Antibody Fv edits against pseudouridine synthase

Target, pseudouridine synthase: MPHLRFRAVDPQTVQTLSKPLIDELKPLMDCPREDFTFEYIYSTFFHEGEVSSAYPFVEVLWFDRGQEVQDAVAKVVTSQVRGVIGEDVDVAVIFTALDAKGYYDNGEHY

Starting Fv, each chain numbered sequentially: VH: EVQLVESGGGLVQPGGSLRLSCAASGYTNTHIYSHWVRQAPGKGLEWVARVYLEDGESSYNQKFKGRFTLSVDNSKNTAYLQMNSLRAEDTAVYYCARLALKWWGQGTLVTVSS VL: DIQMTQSPSSLSASVGDRVTITCRSSQSLKGPYGGNSLHWYQQKPGKAPKLLIYTASRLRSGVPSRFSGSGSGTDFTLTISSLQPEDFATYFCSQSKEDPWTFGQGTKVEIK

Here is the predicted structure of the unmutated complex.
């Protein structure tokens, strides 16, 4: 576990990022490569009553590793997304810290 | 404030065994590695091994030829280093460290001498 | 194993001096996407090592800005822009690209 969810990013972009993000995030998170999941989430965005494009919105579900690691991860994700889709793109990254007792894997919590 | 406290060091004869403990407080995430790094007196740093706290998956510096084994007791937030067939060259301060060697304990001295 | 060689093994310098320590690896530490698995530690006598810089150039929170890291591939540098009395210590580089993780032999910085 970490699990990254991508909204307002096409699935080819998520596919492209799924190797280089592990390469940069693994040293920061100190966990096996097998723990990383990258999910594309289809979303429709609206602004002022119209369908609009949004900006990339990346949610990181993880077990907390402190603010310094969180800041470094956010910078890596932002930089790599921009590297694929454009340096002028706004990128939002948010973190959801998981409670081990609330996370069940094959019927057992951590 | 994450704290790592090693214990279990001491004097042992060549061929003997010791089990070192690394008790952690202030952090309960098991989805990181716990590492052991040692330092012989007056010498540099040497990575020994790591264990993934969640499932016990371990990687070892092959220099130790299977003499060292890691284990985890997450109910005590503690990782263990079992050292067997100790040699004089294993004399060192043993540090535990976590999160890619970001957090370090104070170290515990292991002396292997006849 | 990846060998890590530091230079110099020791140095003496005065407060206010710019200090440069180099680290060379026997293999490239650069990942497929440009990141370098190279880290710098400070160790004072009787104390555990303290991480200063990770991934070649990222300064750890709480480390003074006079410390900086640079380099890529096989050649890396730790710089202390204006040496302070509390910087008297031994410095180590390390690699985390492949097992076993390995350290340089250390550079002892002494204040004149």
């Amino acid at each position: 576990m970490p699990h990254l969810r991508f909204r307002a990013v096409d699935p080819q972009t998520v596919q492209t990022l799924s190797k280089p993000l592990i390469d940069e995030l693994k040293p920061l998170m100190d966990c096996p490569r097998e723990d990383f999941t990258f999910e594309y989430i289809y979303s429709t965005f609206f602004h002022e009553g119209e369908v609009s494009s949004a900006y990339p919105f990346v949610e990181v579900l993880w077990f907390d590793r402190g603010q310094e690691v969180q800041d470094a991860v956010a910078k890596v994700v932002t930089s790599q997304v921009r590297g694929v889709i454009g340096e002028d793109v706004d990128v939002a990254v948010i973190f959801t810290a998981l409670d081990a007792k609330g996370y069940y894997d094959n019927g057992e919590h951590y | 404030e994450v704290q790592l406290v090693e214990s279990g060091g001491g004097l042992v004869q060549p061929g003997g065994s010791l089990r070192l403990s690394c008790a952690a407080s202030g952090y309960t995430n098991t989805h990181i590695y716990s590492h052991w790094v040692r330092q012989a007196p007056g010498k540099g740093l040497e990575w020994v091994a790591r264990v993934y706290l969640e499932d016990g998956e371990s990687s070892y510096n092959q220099k130790f030829k299977g003499r060292f084994t890691l284990s985890v007791d997450n109910s005590k937030n503690t990782a263990y280093l079992q050292m067997n067939s100790l040699r004089a060259e294993d004399t060192a301060v043993y540090y535990c460290a976590r999160l890619a060697l970001k957090w370090w304990g104070q170290g515990t001295l292991v002396t292997v001498s006849s | 194993d990846i060998q890590m060689t530091q230079s110099p093994s020791s140095l003496s310098a005065s407060v206010g001096d710019r200090v440069t320590i180099t680290c060379r690896s026997s293999q490239s530490l650069k990942g497929p996407y440009g990141g370098n698995s190279l880290h710098w530690y400070q160790q004072k006598p009787g104390k555990a090592p303290k991480l200063l810089i990770y991934t070649a150039s990222r300064l750890r929170s709480g480390v003074p800005s006079r410390f900086s890291g640079s380099g890529s591939g096989t050649d890396f540098t730790l710089t202390i822009s204006s040496l302070q009395p509390e910087d008297f210590a031994t410095y180590f580089c390390s690699q985390s690209k492949e097992d076993p993780w390995t350290f340089g032999q250390g550079t002892k910085v002494e204040i004149k």

All structures and effects here come from computational predictions of the interface, not from measurements.

Mutant 1. Heavy-chain N29->M/light-chain Y54->F. The asparagine hydrogen-bonds to the backbone of target F63 and D64, while the framework tyrosine rests against target L28. Our model suggests that the pair severely hinders recognition of the target. No reliable binding geometry emerges. Both edits remove polar groups, but their effects cannot be separated.

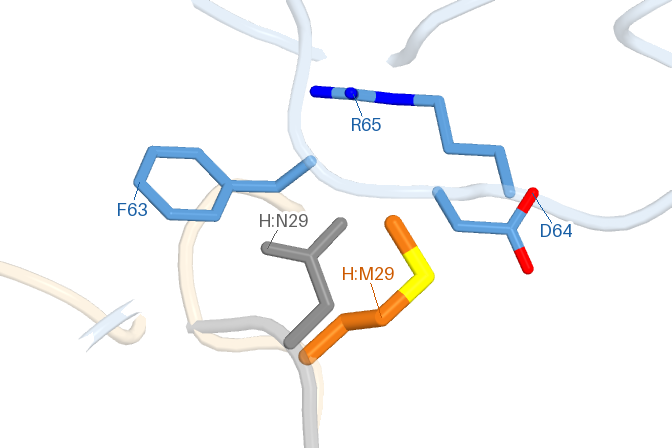
Heavy-chain N29->M overlaid on the earlier pose, with the old side chain gray, the new one orange and target F63, D64 and R65 blue. Each close-up shows one of several predicted models, with close polar atoms joined by dashes; the text counts only contacts that most of the models share.

Mutant 2. Light-chain Y33->M replaces a CDR-L1 ring lying against target P20 and D23. Predicted call: far worse. The Fv cannot be placed with confidence, perhaps because flexible methionine gives up the ring's contacts without supplying a useful alternative.

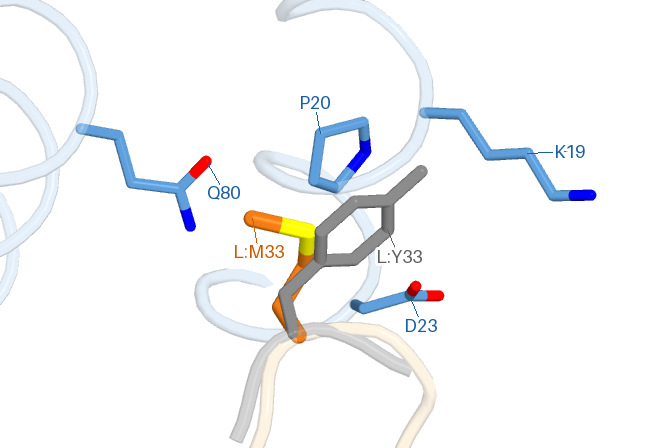
Light-chain Y33->M beside target K19, P20, D23 and Q80.

Mutant 3. Light-chain S61->R alters a CDR-L2 serine that touches target E68 and shares a backbone hydrogen bond with it. Under this edit, predicted affinity drops sharply. The pose is uncertain. Although arginine complements glutamate in charge, it may be too bulky here.

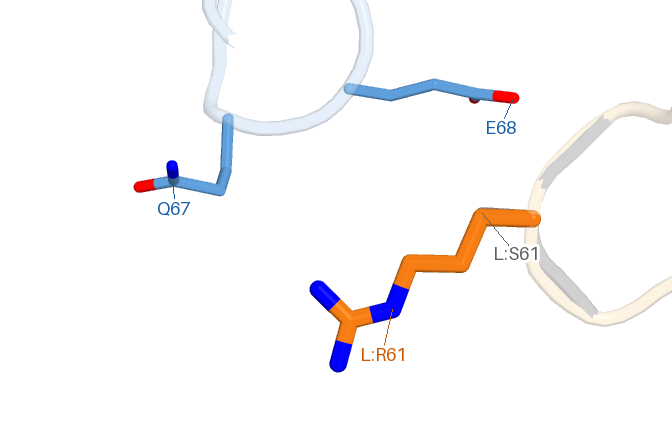
Light-chain S61->R overlaid on the earlier pose, near target Q67 and E68.

Mutant 4. Heavy-chain L99->G changes a CDR-H3 leucine that nestles against target M29, R65 and V69 and has a backbone hydrogen bond with target D30. Our model suggests that glycine greatly hinders recognition. No dependable pose remains, plausibly because hydrophobic contact disappears and the loop loosens.

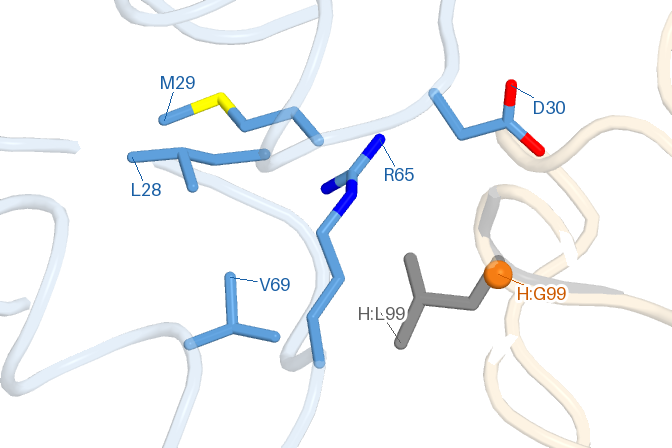
Heavy-chain L99->G overlaid on the earlier pose, near target M29, D30, R65 and V69.

Mutant 5. Heavy-chain N29->S edits the CDR-H1 residue that hydrogen-bonds to the backbone of target F63 and D64. Computed call: far worse. The new contacts are unresolved. Serine is still polar, but is probably too short to reproduce the amide's bonds.

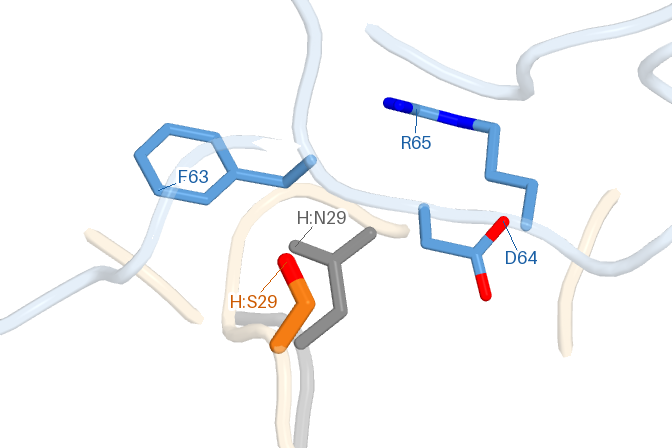
Heavy-chain N29->S overlaid on the earlier pose, near target F63, D64 and R65.

Mutant 6. Heavy-chain Y27->E replaces a CDR-H1 tyrosine that contacts target D64 and R65 and hydrogen-bonds to the D64 backbone. Under this edit, predicted affinity goes up. The glutamate sits near the like charge of target D64, so the contacts do not explain the gain. This mutant replaces the starting Fv as the working design.

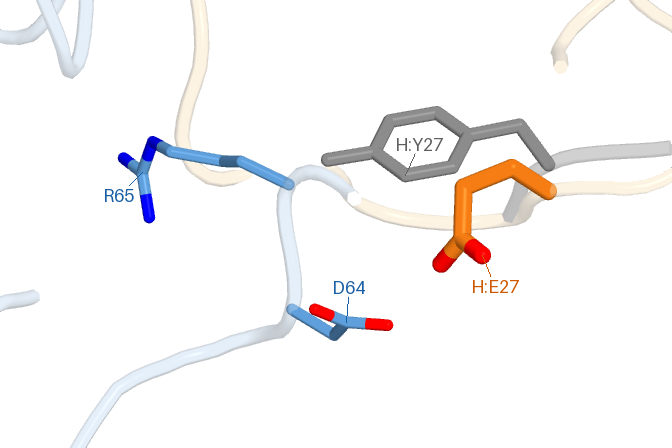
Heavy-chain Y27->E beside target D64 and R65.

Mutant 7. Heavy-chain Y33->S changes a CDR-H1 tyrosine that covers target D30, C31 and P32, bonding backbone to backbone with D30. Our model suggests that serine hinders recognition. Backbone bonding survives, but the packing goes, which implies that this stretch favors a broad side chain.

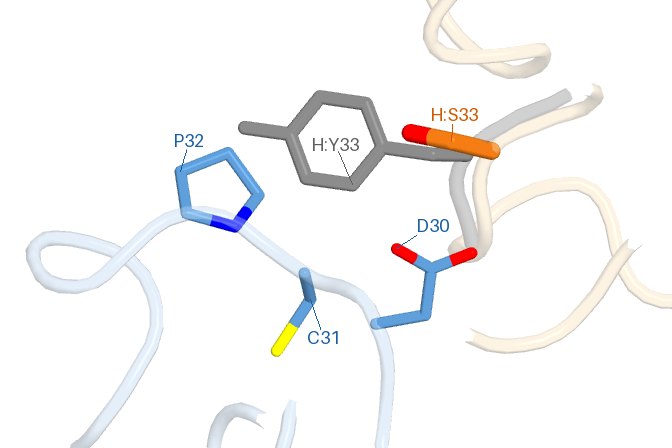
Heavy-chain Y33->S beside target D30, C31 and P32.

Mutant 8. Heavy-chain L99->D swaps the leucine touching target M29, R65 and V69 for an acid. Predicted call: far worse. The complex has no trustworthy geometry. A carboxylate is probably costly to bury among nonpolar groups and near target D30, even with R65 close by.

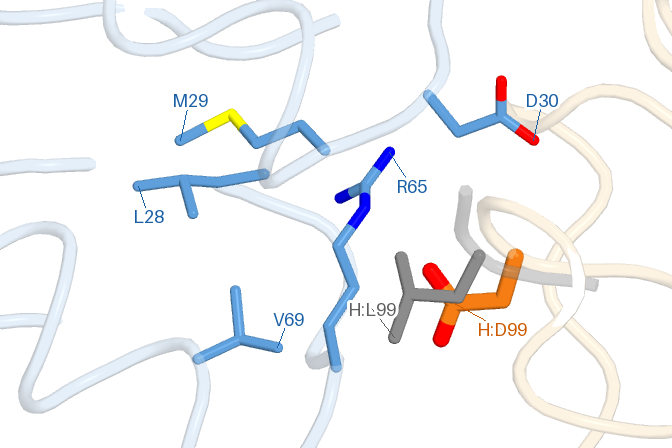
Heavy-chain L99->D among target L28, M29, D30, R65 and V69.

Mutant 9. Heavy-chain L99->W/light-chain Y33->M changes that same leucine and the CDR-L1 tyrosine, which now touches target K19, P20 and D23. Under the pair, expected affinity falls steeply. Placement is again unreliable. Tryptophan may crowd its site, but the methionine edit alone was already very damaging in mutant 2.

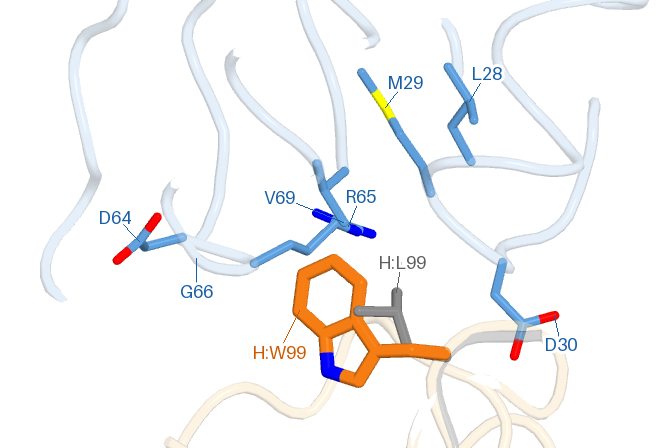
Heavy-chain L99->W overlaid on the earlier pose, near target M29, D30, R65 and V69.

Mutant 10. Heavy-chain Y52->K replaces a CDR-H2 tyrosine that lies against target C31, P32 and D35 and hydrogen-bonds to D35. Our model suggests that lysine hinders recognition. It forms a salt bridge with target D35, but the ring contacts vanish and heavy-chain Y33 loses its backbone bond to target D30. Charge pairing apparently cannot repay those losses.

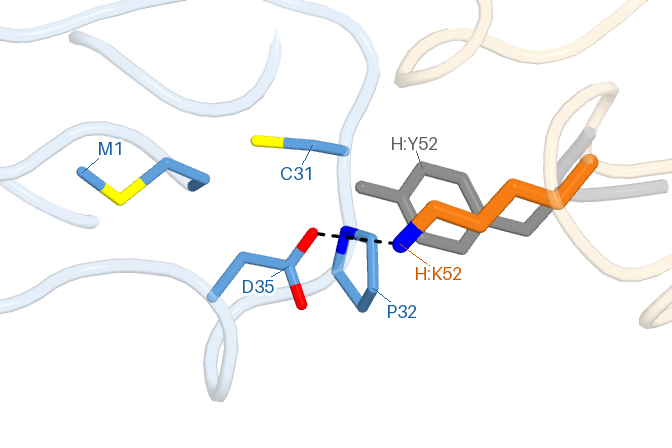
Heavy-chain Y52->K beside target M1, C31, P32 and D35.

Mutant 11. Heavy-chain Y52->E puts an acid in place of the same ring on target C31, P32 and D35. Modelled call: worse. Glutamate approaches the like charge of target D35, and the backbone bond between heavy-chain Y33 and target D30 again disappears. Repulsion may contribute, but lysine's result points to ring loss as the shared cause.

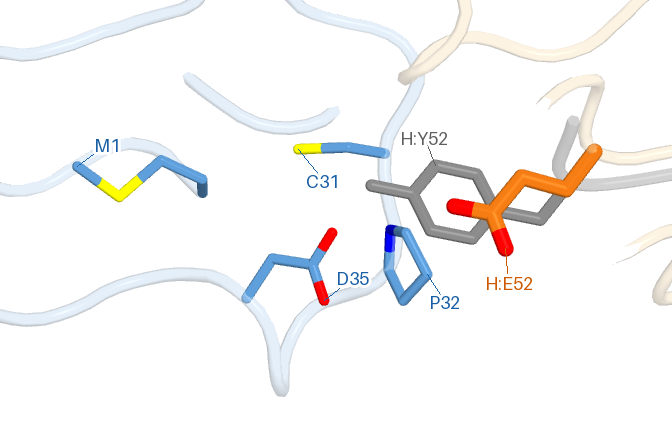
Heavy-chain Y52->E beside target M1, C31, P32 and D35.

Mutant 12. Heavy-chain Y33->F removes the hydroxyl from the ring covering target D30, C31 and P32. Under this edit, predicted affinity holds about steady. Phenylalanine preserves the packing and the backbone bond, so the hydroxyl seems dispensable. The working design keeps tyrosine.

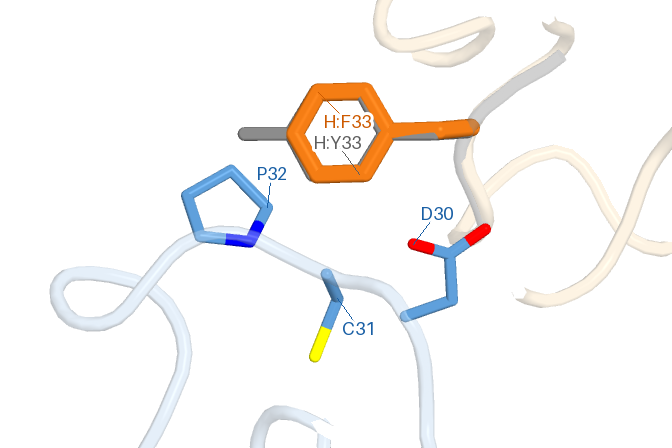
Heavy-chain Y33->F beside target D30, C31 and P32.

Mutant 13. Heavy-chain Y52->R exchanges the tyrosine on target C31, P32 and D35 for a long, basic side chain. Our model suggests that arginine hinders recognition. It makes a salt bridge with target D35, while heavy-chain Y33 loses its backbone bond to target D30 and its contact with C31. The heavy-chain Y52 ring therefore probably helps seat its neighbor.

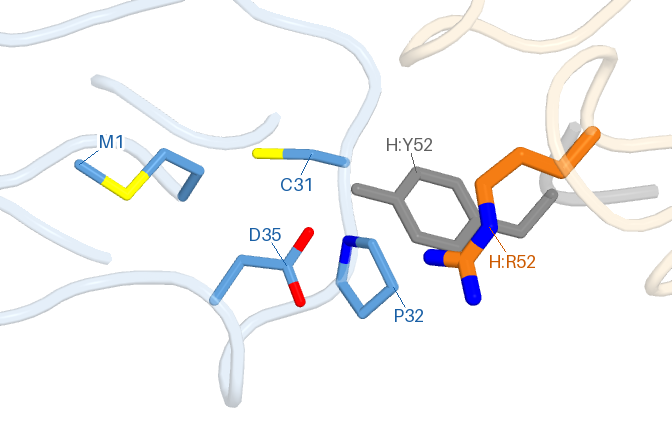
Heavy-chain Y52->R beside target M1, C31, P32 and D35.

Mutant 14. Light-chain Y33->S/R58->I changes the tyrosine on target K19, P20 and D23 and a CDR-L2 arginine salt-bridged to target E24. Predicted call: better. Serine hydrogen-bonds to target E24, makes backbone hydrogen bonds with E24 and S79, and touches V76, while isoleucine only grazes target K75. Light-chain P32 also gains contact with target P20 and E24. A small polar residue may let CDR-L1 settle closer, though neither edit is isolated here. Both enter the working design.

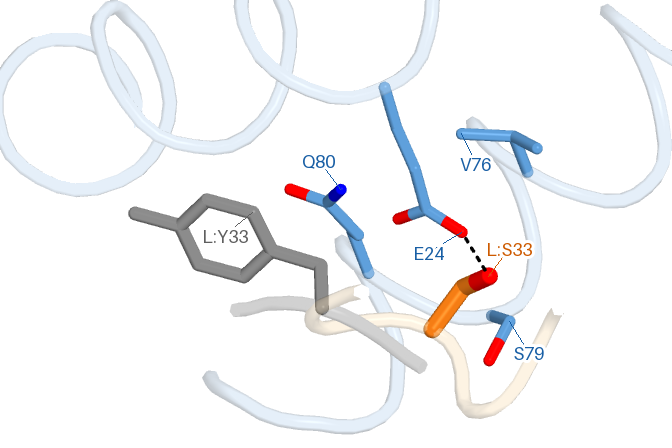
Light-chain Y33->S near target E24, V76, S79 and Q80, with the old binder overlaid on the new pose.

Mutant 15. Light-chain S33->L replaces the serine engaging target E24, V76 and S79. Under this edit, computed affinity goes down. Leucine touches target P20, L21, E24 and Q80 but makes none of serine's hydrogen bonds, suggesting that those bonds matter more here than added nonpolar surface.

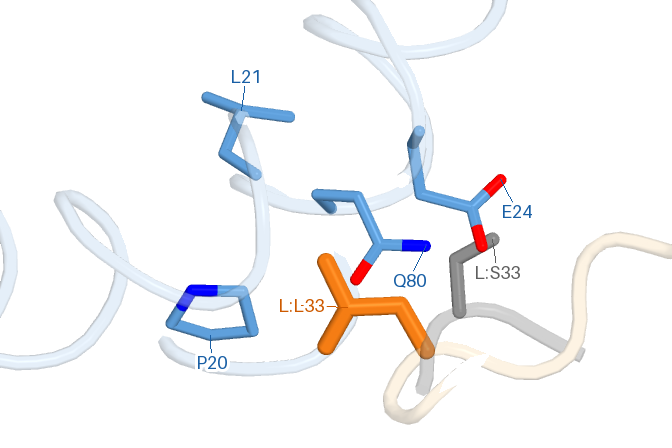
Light-chain S33->L near target P20, L21, E24 and Q80, with the old binder overlaid on the new pose.

Mutant 16. Heavy-chain Y33->L/light-chain S61->A alters the ring over target D30, C31 and P32 and the serine beside target E68. Our model suggests that the pair strongly hinders recognition. The pose shifts: leucine loses target P32 and the backbone bond to D30, and alanine scarcely reaches target E68. Heavy-chain N29 also loses its bond to target D64. Ring loss would fit mutant 7, but either edit could be responsible.

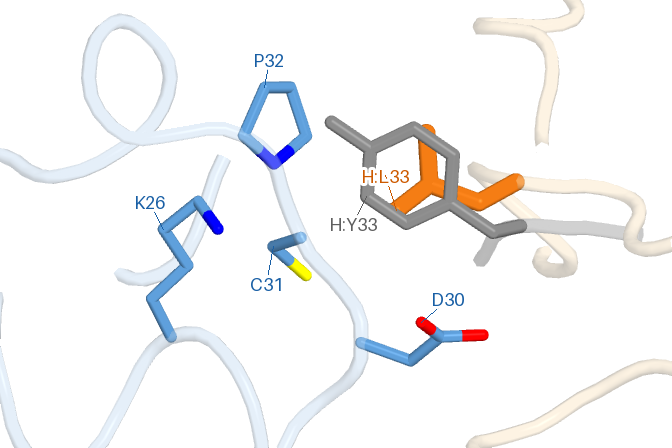
Heavy-chain Y33->L beside target K26, D30, C31 and P32.

Mutant 17. Light-chain P32->R/S33->Y changes the CDR-L1 proline against target P20 and E24 and the serine bonded to target E24 and S79. Computed call: worse. Arginine pairs with target D23 but approaches positively charged target K19 and R33. Tyrosine returns to target P20 and D23 without serine's hydrogen bonds. Repulsion and lost bonds may both contribute.

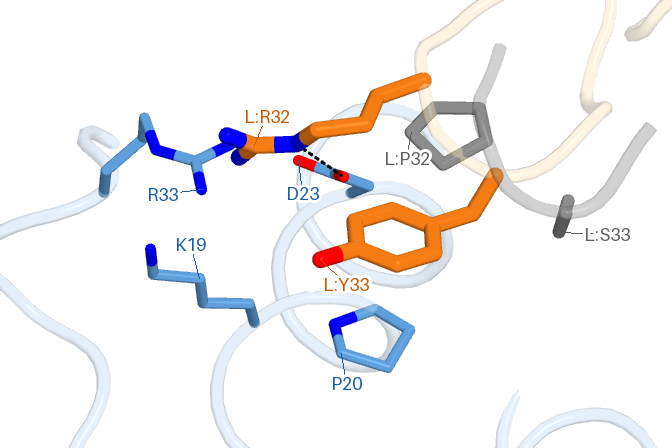
Light-chain P32->R/S33->Y near target K19, P20, D23 and R33, with the old binder overlaid on the new pose.

Mutant 18. Light-chain Y54->L replaces the framework tyrosine, which now touches target E68 and hydrogen-bonds to its backbone. Under this edit, predicted affinity goes up. Leucine fits against target L28, E68 and V69, and heavy-chain K102 gains a hydrogen bond to the backbone of target R65. Better nonpolar fit seems to outweigh the loss of the tyrosine's bond and of backbone bonds from light-chain S33 to target S79 and light-chain S61 to target E68. The edit is kept.

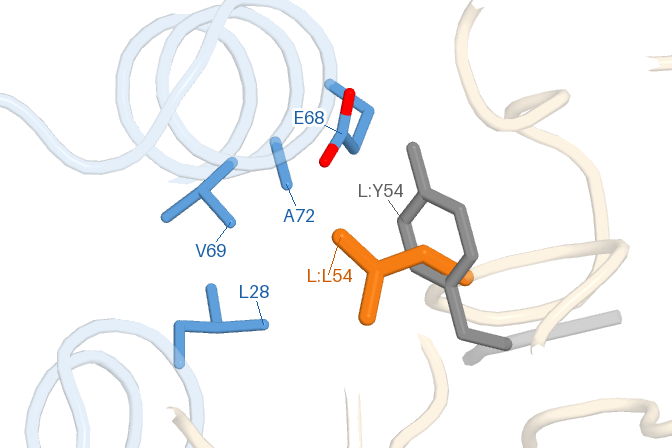
Light-chain Y54->L beside target L28, E68, V69 and A72.

The best design overall is mutant 18, carrying heavy-chain Y27->E and light-chain Y33->S/Y54->L/R58->I. It is predicted to bind far better than the starting Fv, with a confidently modelled interface.

Final sequence: VH: EVQLVESGGGLVQPGGSLRLSCAASGETNTHIYSHWVRQAPGKGLEWVARVYLEDGESSYNQKFKGRFTLSVDNSKNTAYLQMNSLRAEDTAVYYCARLALKWWGQGTLVTVSS VL: DIQMTQSPSSLSASVGDRVTITCRSSQSLKGPSGGNSLHWYQQKPGKAPKLLILTASILRSGVPSRFSGSGSGTDFTLTISSLQPEDFATYFCSQSKEDPWTFGQGTKVEIK

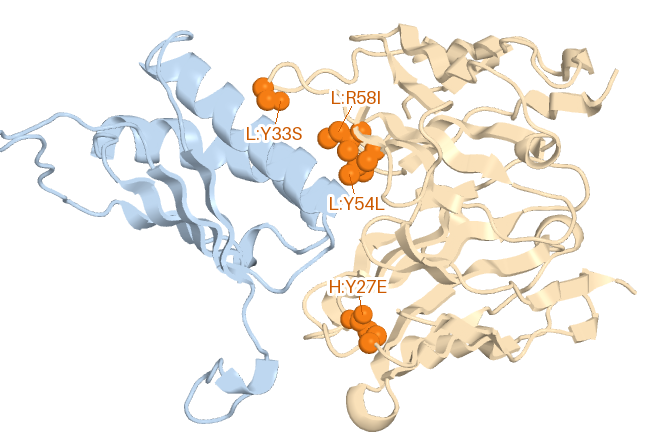
The final complex, with the target pale blue, the binder pale orange and side chains that differ from the start as orange spheres.

Against target D30, C31, P32 and D35, the predictions favor aromatic rings: tyrosine or phenylalanine at heavy-chain 33 and tyrosine at heavy-chain 52, with heavy-chain H35 and the CDR-H3 backbone hydrogen-bonding to target D30. They favor leucine at heavy-chain 99, beside target R65. Asparagine at heavy-chain 29 and glutamate at heavy-chain 27 are also preferred, although neither is among the final design's main contacts.

On the target's helices, the predictions favor small, polar serine at light-chain 33 facing target E24, and aliphatic leucine at light-chain 54 facing target L28 and V69. Light-chain P32 and I58 add packing, and heavy-chain K102 pairs with target E68, though none is tested alone. The predictions argue against glycine or aspartate at heavy-chain 99, methionine or leucine at light-chain 33, arginine at light-chain 61, and trading the heavy-chain Y52 ring for a charge, even one that makes a salt bridge.